# Point mutations in a minibinder against a Brevibacillus cell wall hydrolase

Target, a Brevibacillus cell wall hydrolase (possibly a single domain of it): MAYPYGEPLENYDELEGRDSVDLLARIIYAEASTESKEGKRGVAFVIQNRKELVRNKAPHHKEFGKKATFESVILHPGQFNGAESDQMLKPVLKSKAWKDSLDIAQNLSDQDNPIGTCLWFNGVKVFQKNTTSNEKYYTGWGGKAKIVEREDIGDHVFFRVEGYSVTK

Starting binder, 82 residues: QRLEDLSEEEMREEFRRRFEIRQRLQRMLQRVEERRRGASGNSESFLAQLRGMSIPELIQMAMANRGELSPEDQAFLMALLQ

Predicted starting complex, target first:
Amino acid sequence: MAYPYGEPLENYDELEGRDSVDLLARIIYAEASTESKEGKRGVAFVIQNRKELVRNKAPHHKEFGKKATFESVILHPGQFNGAESDQMLKPVLKSKAWKDSLDIAQNLSDQDNPIGTCLWFNGVKVFQKNTTSNEKYYTGWGGKAKIVEREDIGDHVFFRVEGYSVTK
Amino acid sequence: QRLEDLSEEEMREEFRRRFEIRQRLQRMLQRVEERRRGASGNSESFLAQLRGMSIPELIQMAMANRGELSPEDQAFLMALLQ
Repeated sequence: MAYPYGEPLENYDELEGRDSVDLLARIIYAEASTESKEGKRGVAFVIQNRKELVRNKAPHHKEFGKKATFESVILHPGQFNGAESDQMLKPVLKSKAWKDSLDIAQNLSDQDNPIGTCLWFNGVKVFQKNTTSNEKYYTGWGGKAKIVEREDIGDHVFFRVEGYSVTK
Repeated sequence: QRLEDLSEEEMREEFRRRFEIRQRLQRMLQRVEERRRGASGNSESFLAQLRGMSIPELIQMAMANRGELSPEDQAFLMALLQ
């Protein structure tokens, strides 16, 4: 019998309407399968922070989702490369990576948030390419956006730029 | 901003479109890597690299390898750039 969460899906249509814990576990797995549990929590809390930003209708909230739900945030087009990948559909259920991802998703309220109010993450090499040489400004969206919060965990840099806040 | 104006159904269709485009681009690049490296092609490191790439980055990589793409994959890539 397959696990109730993470059952293999054949196509992206099957992600729609799926349980929030299942979707959260899948995106943590897809984005951070090779990262430590702390790094996986980082991904989870980016998503939680975005959901809270949408719930509060904070500045720029429409960029992150239509509704304050995990589904809306996770499946918002273009926000997470992992959400648009085969890893999202068919996690390896016996792997430690999946088990840790599911544990975080099931127990999110009991997890320590290692990234504060960060709203994005990049791999370290992508981050370096997408910032000014002093790493004070993010340039990956065109122009320059001042980085005001940052946490480095494993191969990810979590960050937030000026003008974005979880609260109004 | 254009995404912000879409209905929920239009958002789902855009997500589906992006998923399909990403999958198709990744698959064509995997085929190139298999031809170049044979049984050693598509290492875990290479697959992780592809999974971390945005659609524009995947397009850029596909263009850099255009001469090694099948005629079918080349046609897809050119249509996508329209």

The binder's first helix lay across target residues 75–89 and the acidic patch around target Tyr12. Its N-terminal end met target Lys62, Lys66 and Lys67, and its second helix reached target Asn81 and Gln87.

All structures and effects reported here were computed, not measured. Each mutant was compared with the template, the best design up to that point. Mutations always refer to the binder.

## 1. p.Glu14Leu

Glu14, in the first helix, rested against target Pro77. The binder with p.Glu14Leu was predicted to underperform the template by a wide margin. No reliable complex emerged. Leucine would ordinarily suit a proline neighbour, so the original contact did not explain the loss.

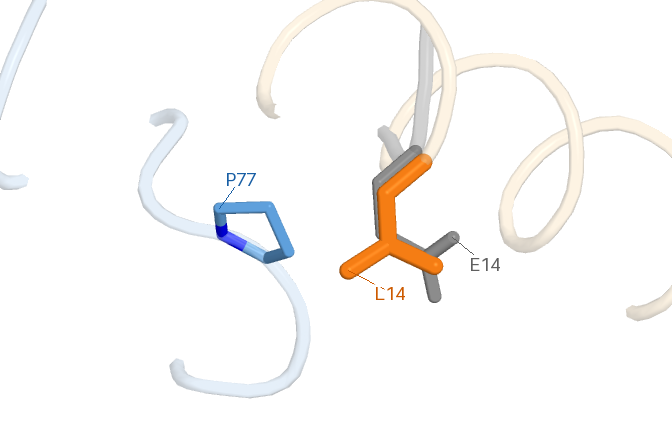
The site of p.Glu14Leu beside target Pro77, with the old side chain in gray, the new one in orange and target residues in blue. Throughout, dashed lines are the polar contacts of just the one model drawn; the text goes by what most predictions agree on, which may be fewer bonds.

## 2. p.Phe15Leu

Phe15, in the first helix, packed against target Leu15, Leu75, Pro77, Ala83 and Glu84. Applied to this binder, p.Phe15Leu yielded much looser predicted binding. The mutant could not be placed with confidence. Leucine is smaller and lacks a flat ring, so it probably underfilled this largely nonpolar pocket.

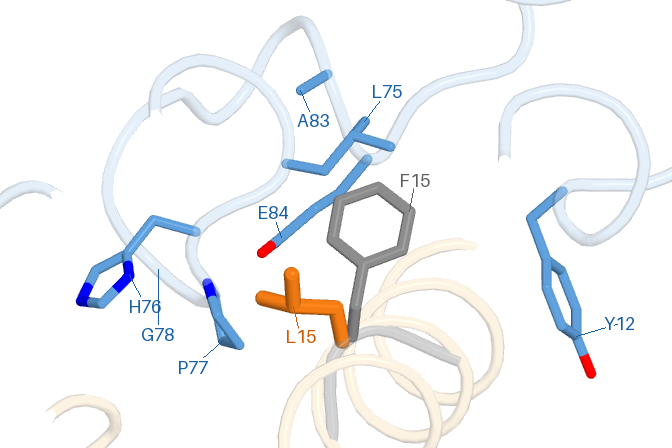
p.Phe15Leu, overlaid on the template's pose, among target Leu75, Pro77, Ala83 and Glu84.

## 3. p.Arg16Tyr

Arg16, in the first helix, lay against target Tyr12 and formed salt bridges with target Asp13 and Glu16. The complex bearing p.Arg16Tyr was predicted to be looser than the template's. Tyrosine touched Tyr12 and Asp13 and hydrogen-bonded to Glu16, while binder Glu20 lost its hold on Tyr12. A neutral hydroxyl apparently made an incomplete substitute for a positive charge at this acidic patch.

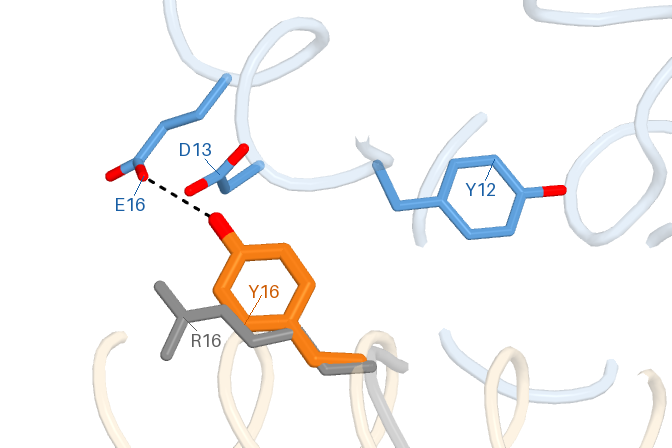
p.Arg16Tyr with target Tyr12, Asp13 and Glu16.

## 4. p.Arg12Glu

Arg12, in the first helix, packed against target Glu16 and formed a salt bridge with it. For the p.Arg12Glu variant, the computed strength of binding shrank sharply. Its position on the target was uncertain. Reversing the charge likely turned attraction to Glu16 into repulsion.

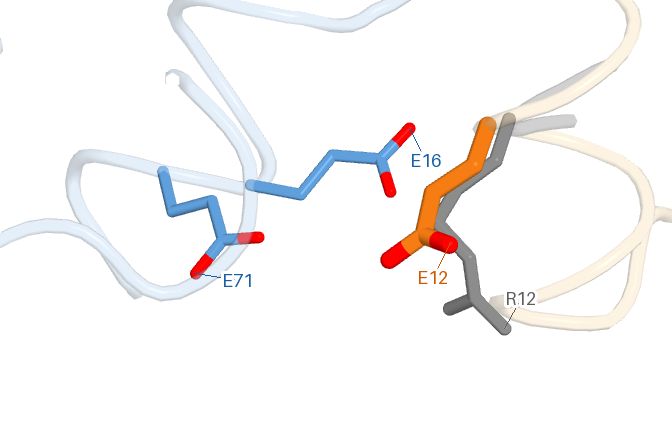
p.Arg12Glu, overlaid on the template's pose, near target Glu16 and Glu71.

## 5. p.Arg51Asn

Arg51, in the second helix, leaned on target Gln87. Given p.Arg51Asn, the model expected improved binding, and this mutant became the template.

Asn51 hydrogen-bonded to target Gln87 and the backbone of target Ala30, while its own backbone bonded to target Asn81, replacing a bond from binder Gly52. Elsewhere, binder Arg27 gained a salt bridge with target Asp86, and binder Phe19 reached target Ala83. A short amide that both donates and accepts hydrogen bonds probably fitted this polar spot better than a long, flexible arginine.

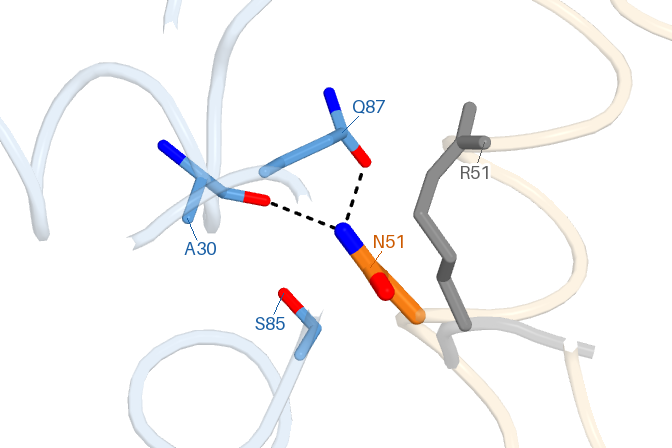
p.Arg51Asn with target Ala30, Ser85 and Gln87.

## 6. p.Glu4Asn

Glu4, in the N-terminal loop, made a backbone hydrogen bond to target Lys66. With p.Glu4Asn, the binder was predicted to be about as tight as the template, which was retained. Asn4 touched target Lys62, and the bond to Lys66 was absent. Neither that bond nor the negative charge appeared to matter much.

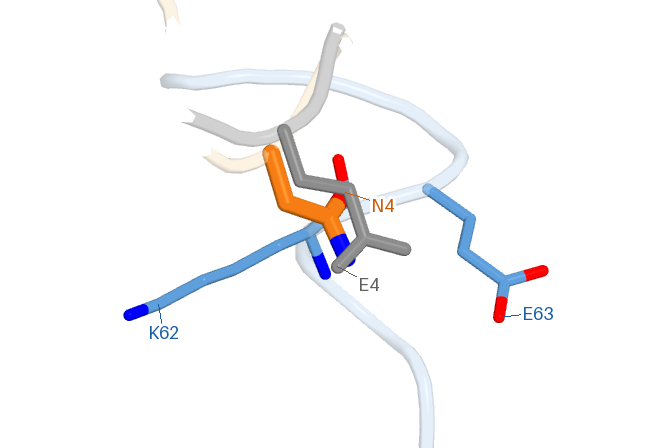
p.Glu4Asn near target Lys62 and Glu63.

## 7. p.Arg22Lys

Arg22, in the first helix, hydrogen-bonded to target Asn81 and packed against it, Glu84 and Ser85. The binder with p.Arg22Lys fell far short of the template in the prediction.

Lys22 bonded to the backbone of Asn81 and formed a salt bridge with Glu84, but no longer packed against Asn81 or Ser85. Binder Asn51 also lost its bonds to target Ala30 and Asn81. Positive charge alone seemed insufficient, and arginine's broad, flat guanidinium group may have helped organize this part of the interface.

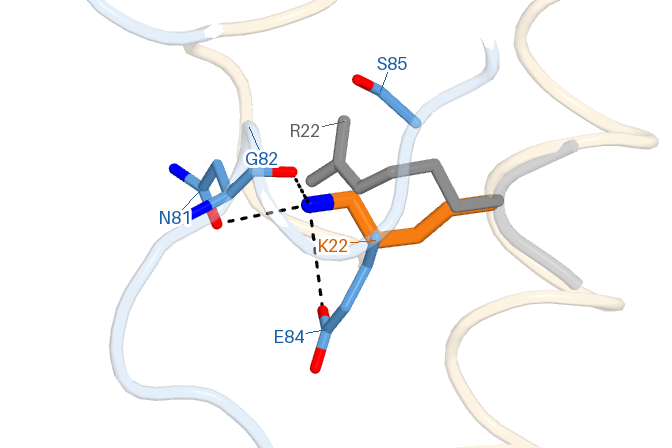
p.Arg22Lys with target Asn81, Gly82, Glu84 and Ser85.

## 8. p.Gln23Glu

Gln23, in the first helix, hydrogen-bonded to target Asp86. Introducing p.Gln23Glu yielded a much looser modelled binder. Glu23 put a negative charge close to Asp86, and the bonds from binder Arg27 to Asp86 and from binder Asn51 to target Ala30 disappeared. Exchanging a hydrogen-bond donor for an acid of similar shape likely repelled the aspartate and unsettled nearby contacts.

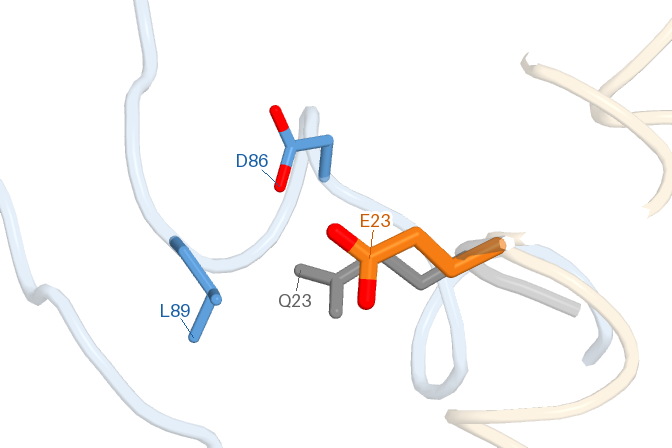
p.Gln23Glu beside target Asp86 and Leu89.

## 9. p.Arg18Gly

Arg18, in the first helix, ran along target Pro77, Gly78 and Glu84, forming a salt bridge with the last. The complex bearing p.Arg18Gly was expected to be far looser than the template's. No dependable arrangement was found. Glycine removes the side chain and also tends to destabilize helices, and either effect could have contributed.

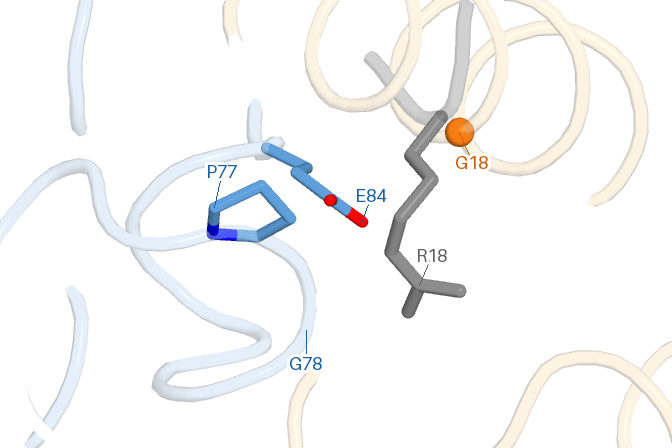
The site of p.Arg18Gly with target Pro77, Gly78 and Glu84.

## 10. p.Phe19Tyr

Phe19, in the first helix, sat among target Tyr12, Ala83, Glu84, Ser85 and Leu89. For the p.Phe19Tyr variant, predicted binding strength dropped steeply. Tyr19 still touched Tyr12, Glu84 and Leu89 but left Ala83 and Ser85, and binder Arg16 lost its salt bridges with target Asp13 and Glu16. The pocket seemingly could not accept the added hydroxyl without the helix shifting.

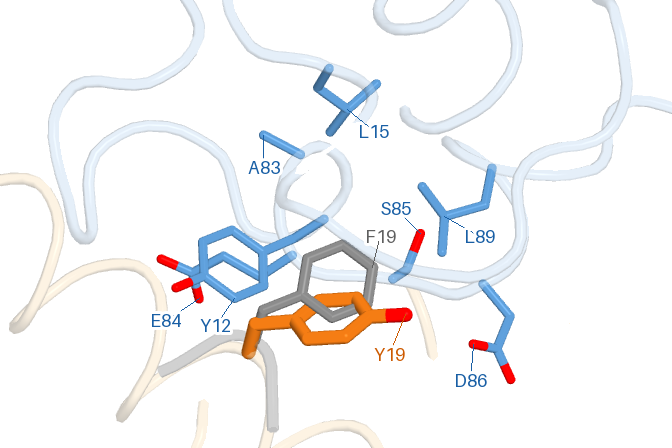
p.Phe19Tyr among target Tyr12, Ala83, Glu84, Ser85 and Leu89.

## 11. p.Phe19Lys

The same phenylalanine, lodged between target Tyr12 and Leu89, was changed to lysine. Given p.Phe19Lys, the model expected greatly diminished binding. It did not settle on a trustworthy complex. A flexible, charged chain probably could not reproduce the ring's close packing, even with target Glu84 nearby.

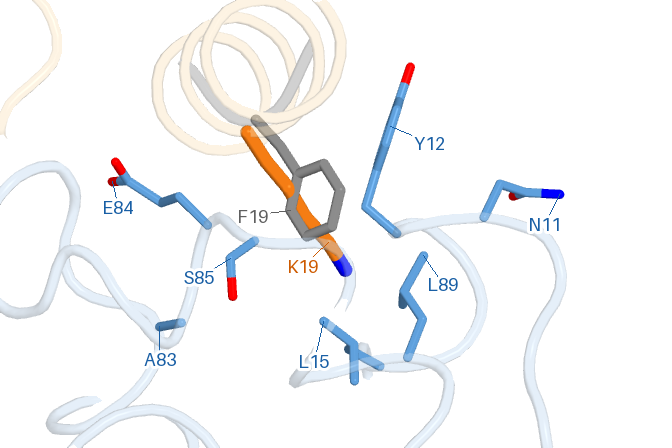
p.Phe19Lys, overlaid on the template's pose, among target Tyr12, Ala83, Glu84 and Leu89.

## 12. p.Leu47Asp

Leu47, in the second helix, packed against target Gln87. The p.Leu47Asp mutant was a looser predicted binder than the template. Asp47 made no lasting contact with the target, and binder Asn51 lost its bonds to target Ala30 and Asn81. The leucine may have steadied the helix where Asn51 could reach those partners.

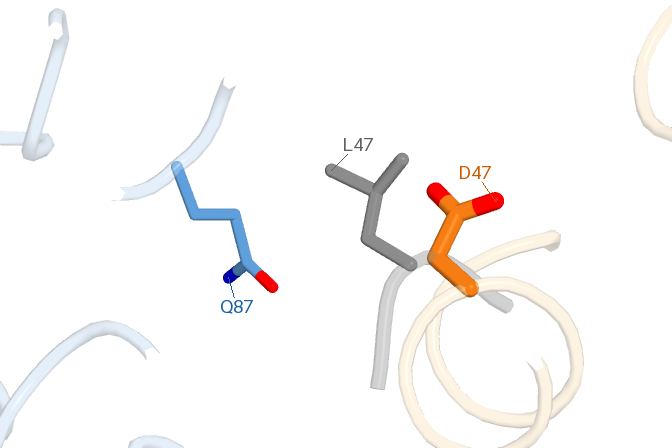
p.Leu47Asp near target Gln87.

## 13. p.Arg16Glu

Binder Arg16 still touched target Tyr12 and paired with target Asp13 and Glu16. The binder with p.Arg16Glu was computed to underperform the template severely. Its placement was unreliable. Together with the milder loss for tyrosine, this suggested that the acidic patch favored a positive charge and tolerated a negative one least.

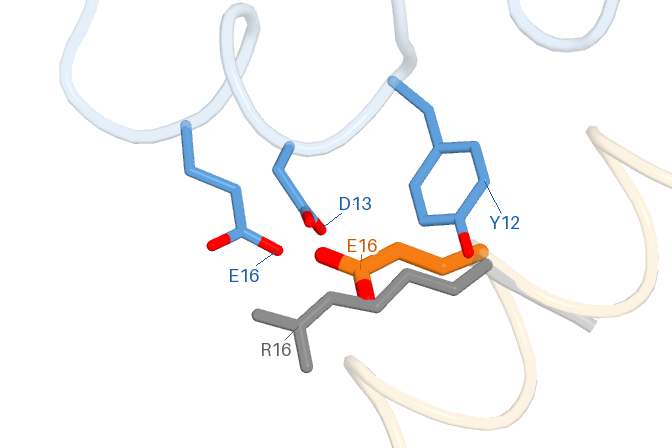
p.Arg16Glu, overlaid on the template's pose, with target Tyr12, Asp13 and Glu16.

## 14. p.Gln23Asp

Binder Gln23, the hydrogen-bond partner of target Asp86, was changed to aspartate. In the model, p.Gln23Asp yielded a far looser binder. Asp23 had no persistent target contact, and the bonds from binder Arg27 to Asp86 and from binder Asn51 to target Asn81 were lost. As with glutamate, an acid apparently could not replace the amide as a donor to Asp86.

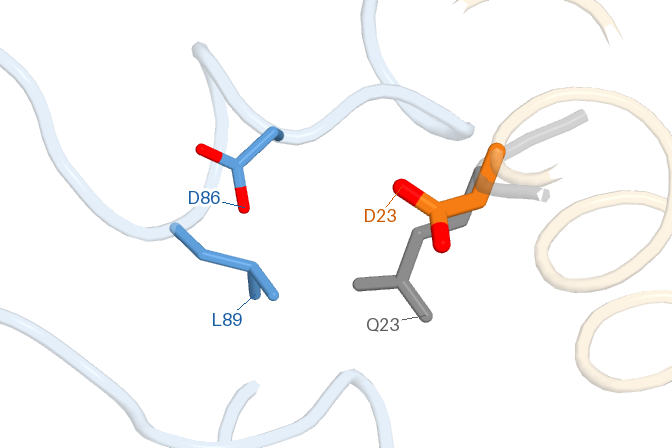
p.Gln23Asp near target Asp86 and Leu89.

## 15. p.Leu3Val

Leu3, in the N-terminal loop, touched target Pro77. The complex bearing p.Leu3Val was predicted to be tighter than the template's, and this mutant became the new template, with Asn51 retained.

Val3 packed against target His76 as well as Pro77. Next to it, binder Glu4 gave up its backbone bond to target Lys66 and came against target Glu63. The compact, branched side chain may have let the loop sit closer to the histidine and proline.

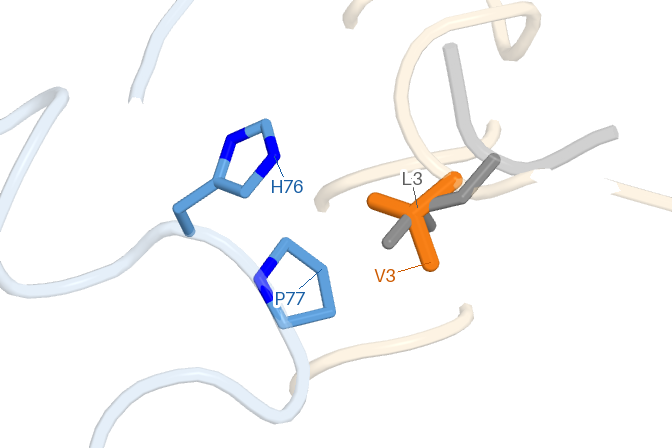
p.Leu3Val with target His76 and Pro77.

## 16. p.Arg22Tyr

Binder Arg22 remained hydrogen-bonded to target Asn81 and in contact with target Glu84 and Ser85. For the p.Arg22Tyr variant, computed binding strength fell substantially. The model could not position it confidently. With lysine also disfavored, the site seemed to need arginine's combination of reach, charge and hydrogen-bond donors.

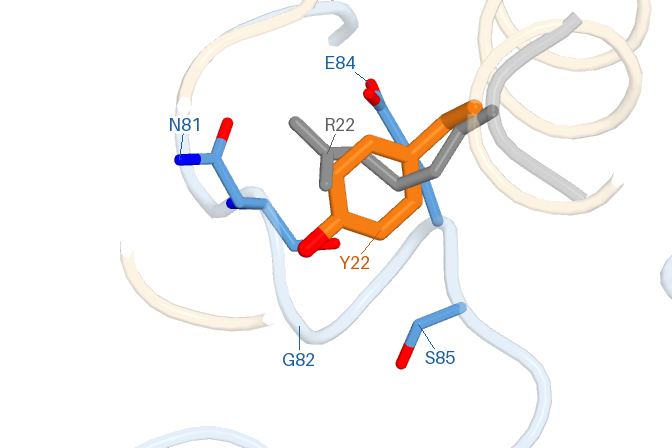
p.Arg22Tyr, overlaid on the template's pose, with target Asn81, Gly82, Glu84 and Ser85.

## 17. p.Arg12Lys

In this template, binder Arg12 lay against target Glu16 without a salt bridge. Given p.Arg12Lys, the model expected essentially unaltered binding, and the template was kept. Lys12 made the same contact, although binder Arg16 lost its salt bridge to Glu16. Set beside the glutamate mutant, this suggested that charge mattered more than exact shape here.

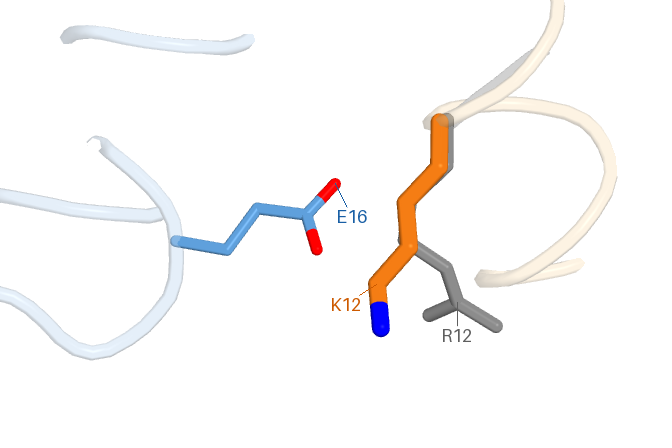
p.Arg12Lys beside target Glu16.

## 18. p.Phe19Trp

Binder Phe19 still occupied the pocket lined by target Tyr12, Ala83, Glu84, Ser85 and Leu89. The p.Phe19Trp mutant was a much looser predicted binder than the template.

Trp19 reached target Asn11 but lost Ala83 and Ser85, as tyrosine had. Binder Phe15 parted from target Leu15, and binder Arg16 from target Asp13. The larger ring likely displaced the helix, and all the mutants at this position were consistent with a pocket closely matched to phenylalanine.

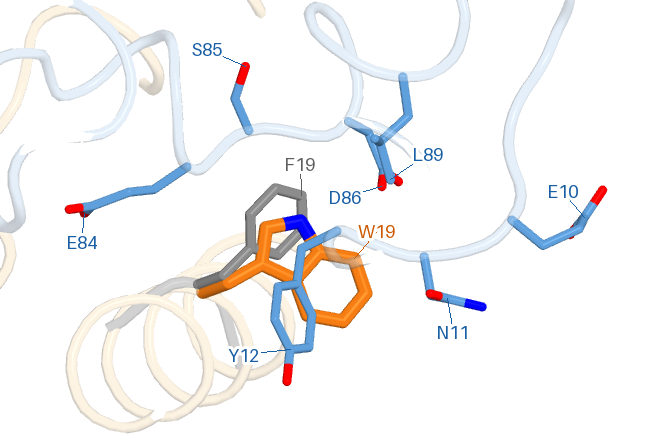
p.Phe19Trp among target Asn11, Tyr12, Glu84, Ser85 and Leu89.

## The final design

The best design was p.Leu3Val/p.Arg51Asn. Its interface was modelled with confidence, and its predicted binding was far better than the starting binder's.

Final sequence: QRVEDLSEEEMREEFRRRFEIRQRLQRMLQRVEERRRGASGNSESFLAQLNGMSIPELIQMAMANRGELSPEDQAFLMALLQ

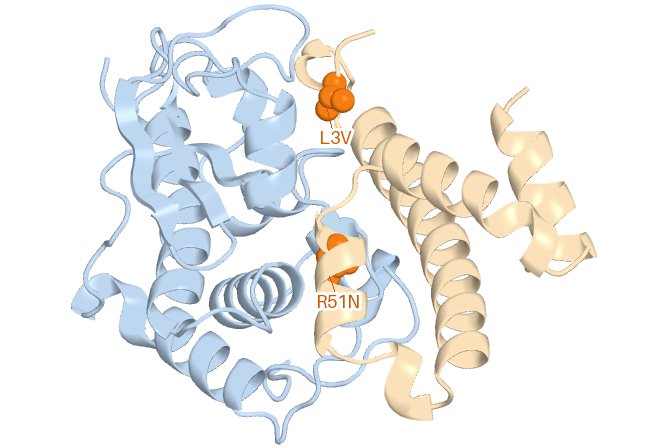
The final complex, with the target in pale blue, the binder in pale orange and the side chains of Val3 and Asn51 as orange spheres.

## What the predictions favored

The binder's first helix carried the interface. The predictions favored phenylalanine at position 15, against target Leu15, Leu75 and Pro77, and at position 19, between target Tyr12 and Leu89. Around these rings they favored arginine at 16 for target Asp13 and Glu16, at 18 for target Glu84 and at 22 for target Asn81. Position 12 accepted arginine or lysine, and position 23 was best served by a neutral amide facing target Asp86. Glutamate was preferred to leucine at 14, for reasons that remained unclear.

At the edges, the predictions favored a compact valine at binder position 3 against target His76 and Pro77, a hydrogen-bonding asparagine at 51 near target Ala30, Asn81 and Gln87, and a supporting leucine at 47. Position 4 tolerated glutamate or asparagine.

The changes to avoid, by these predictions, were acids at binder positions 12, 16, 23 and 47, glycine at 18 and tyrosine in place of Arg16 or Arg22. Even conservative exchanges were strongly disfavored in the centre of the interface: leucine for Phe15, tyrosine or tryptophan for Phe19, and lysine for Arg22.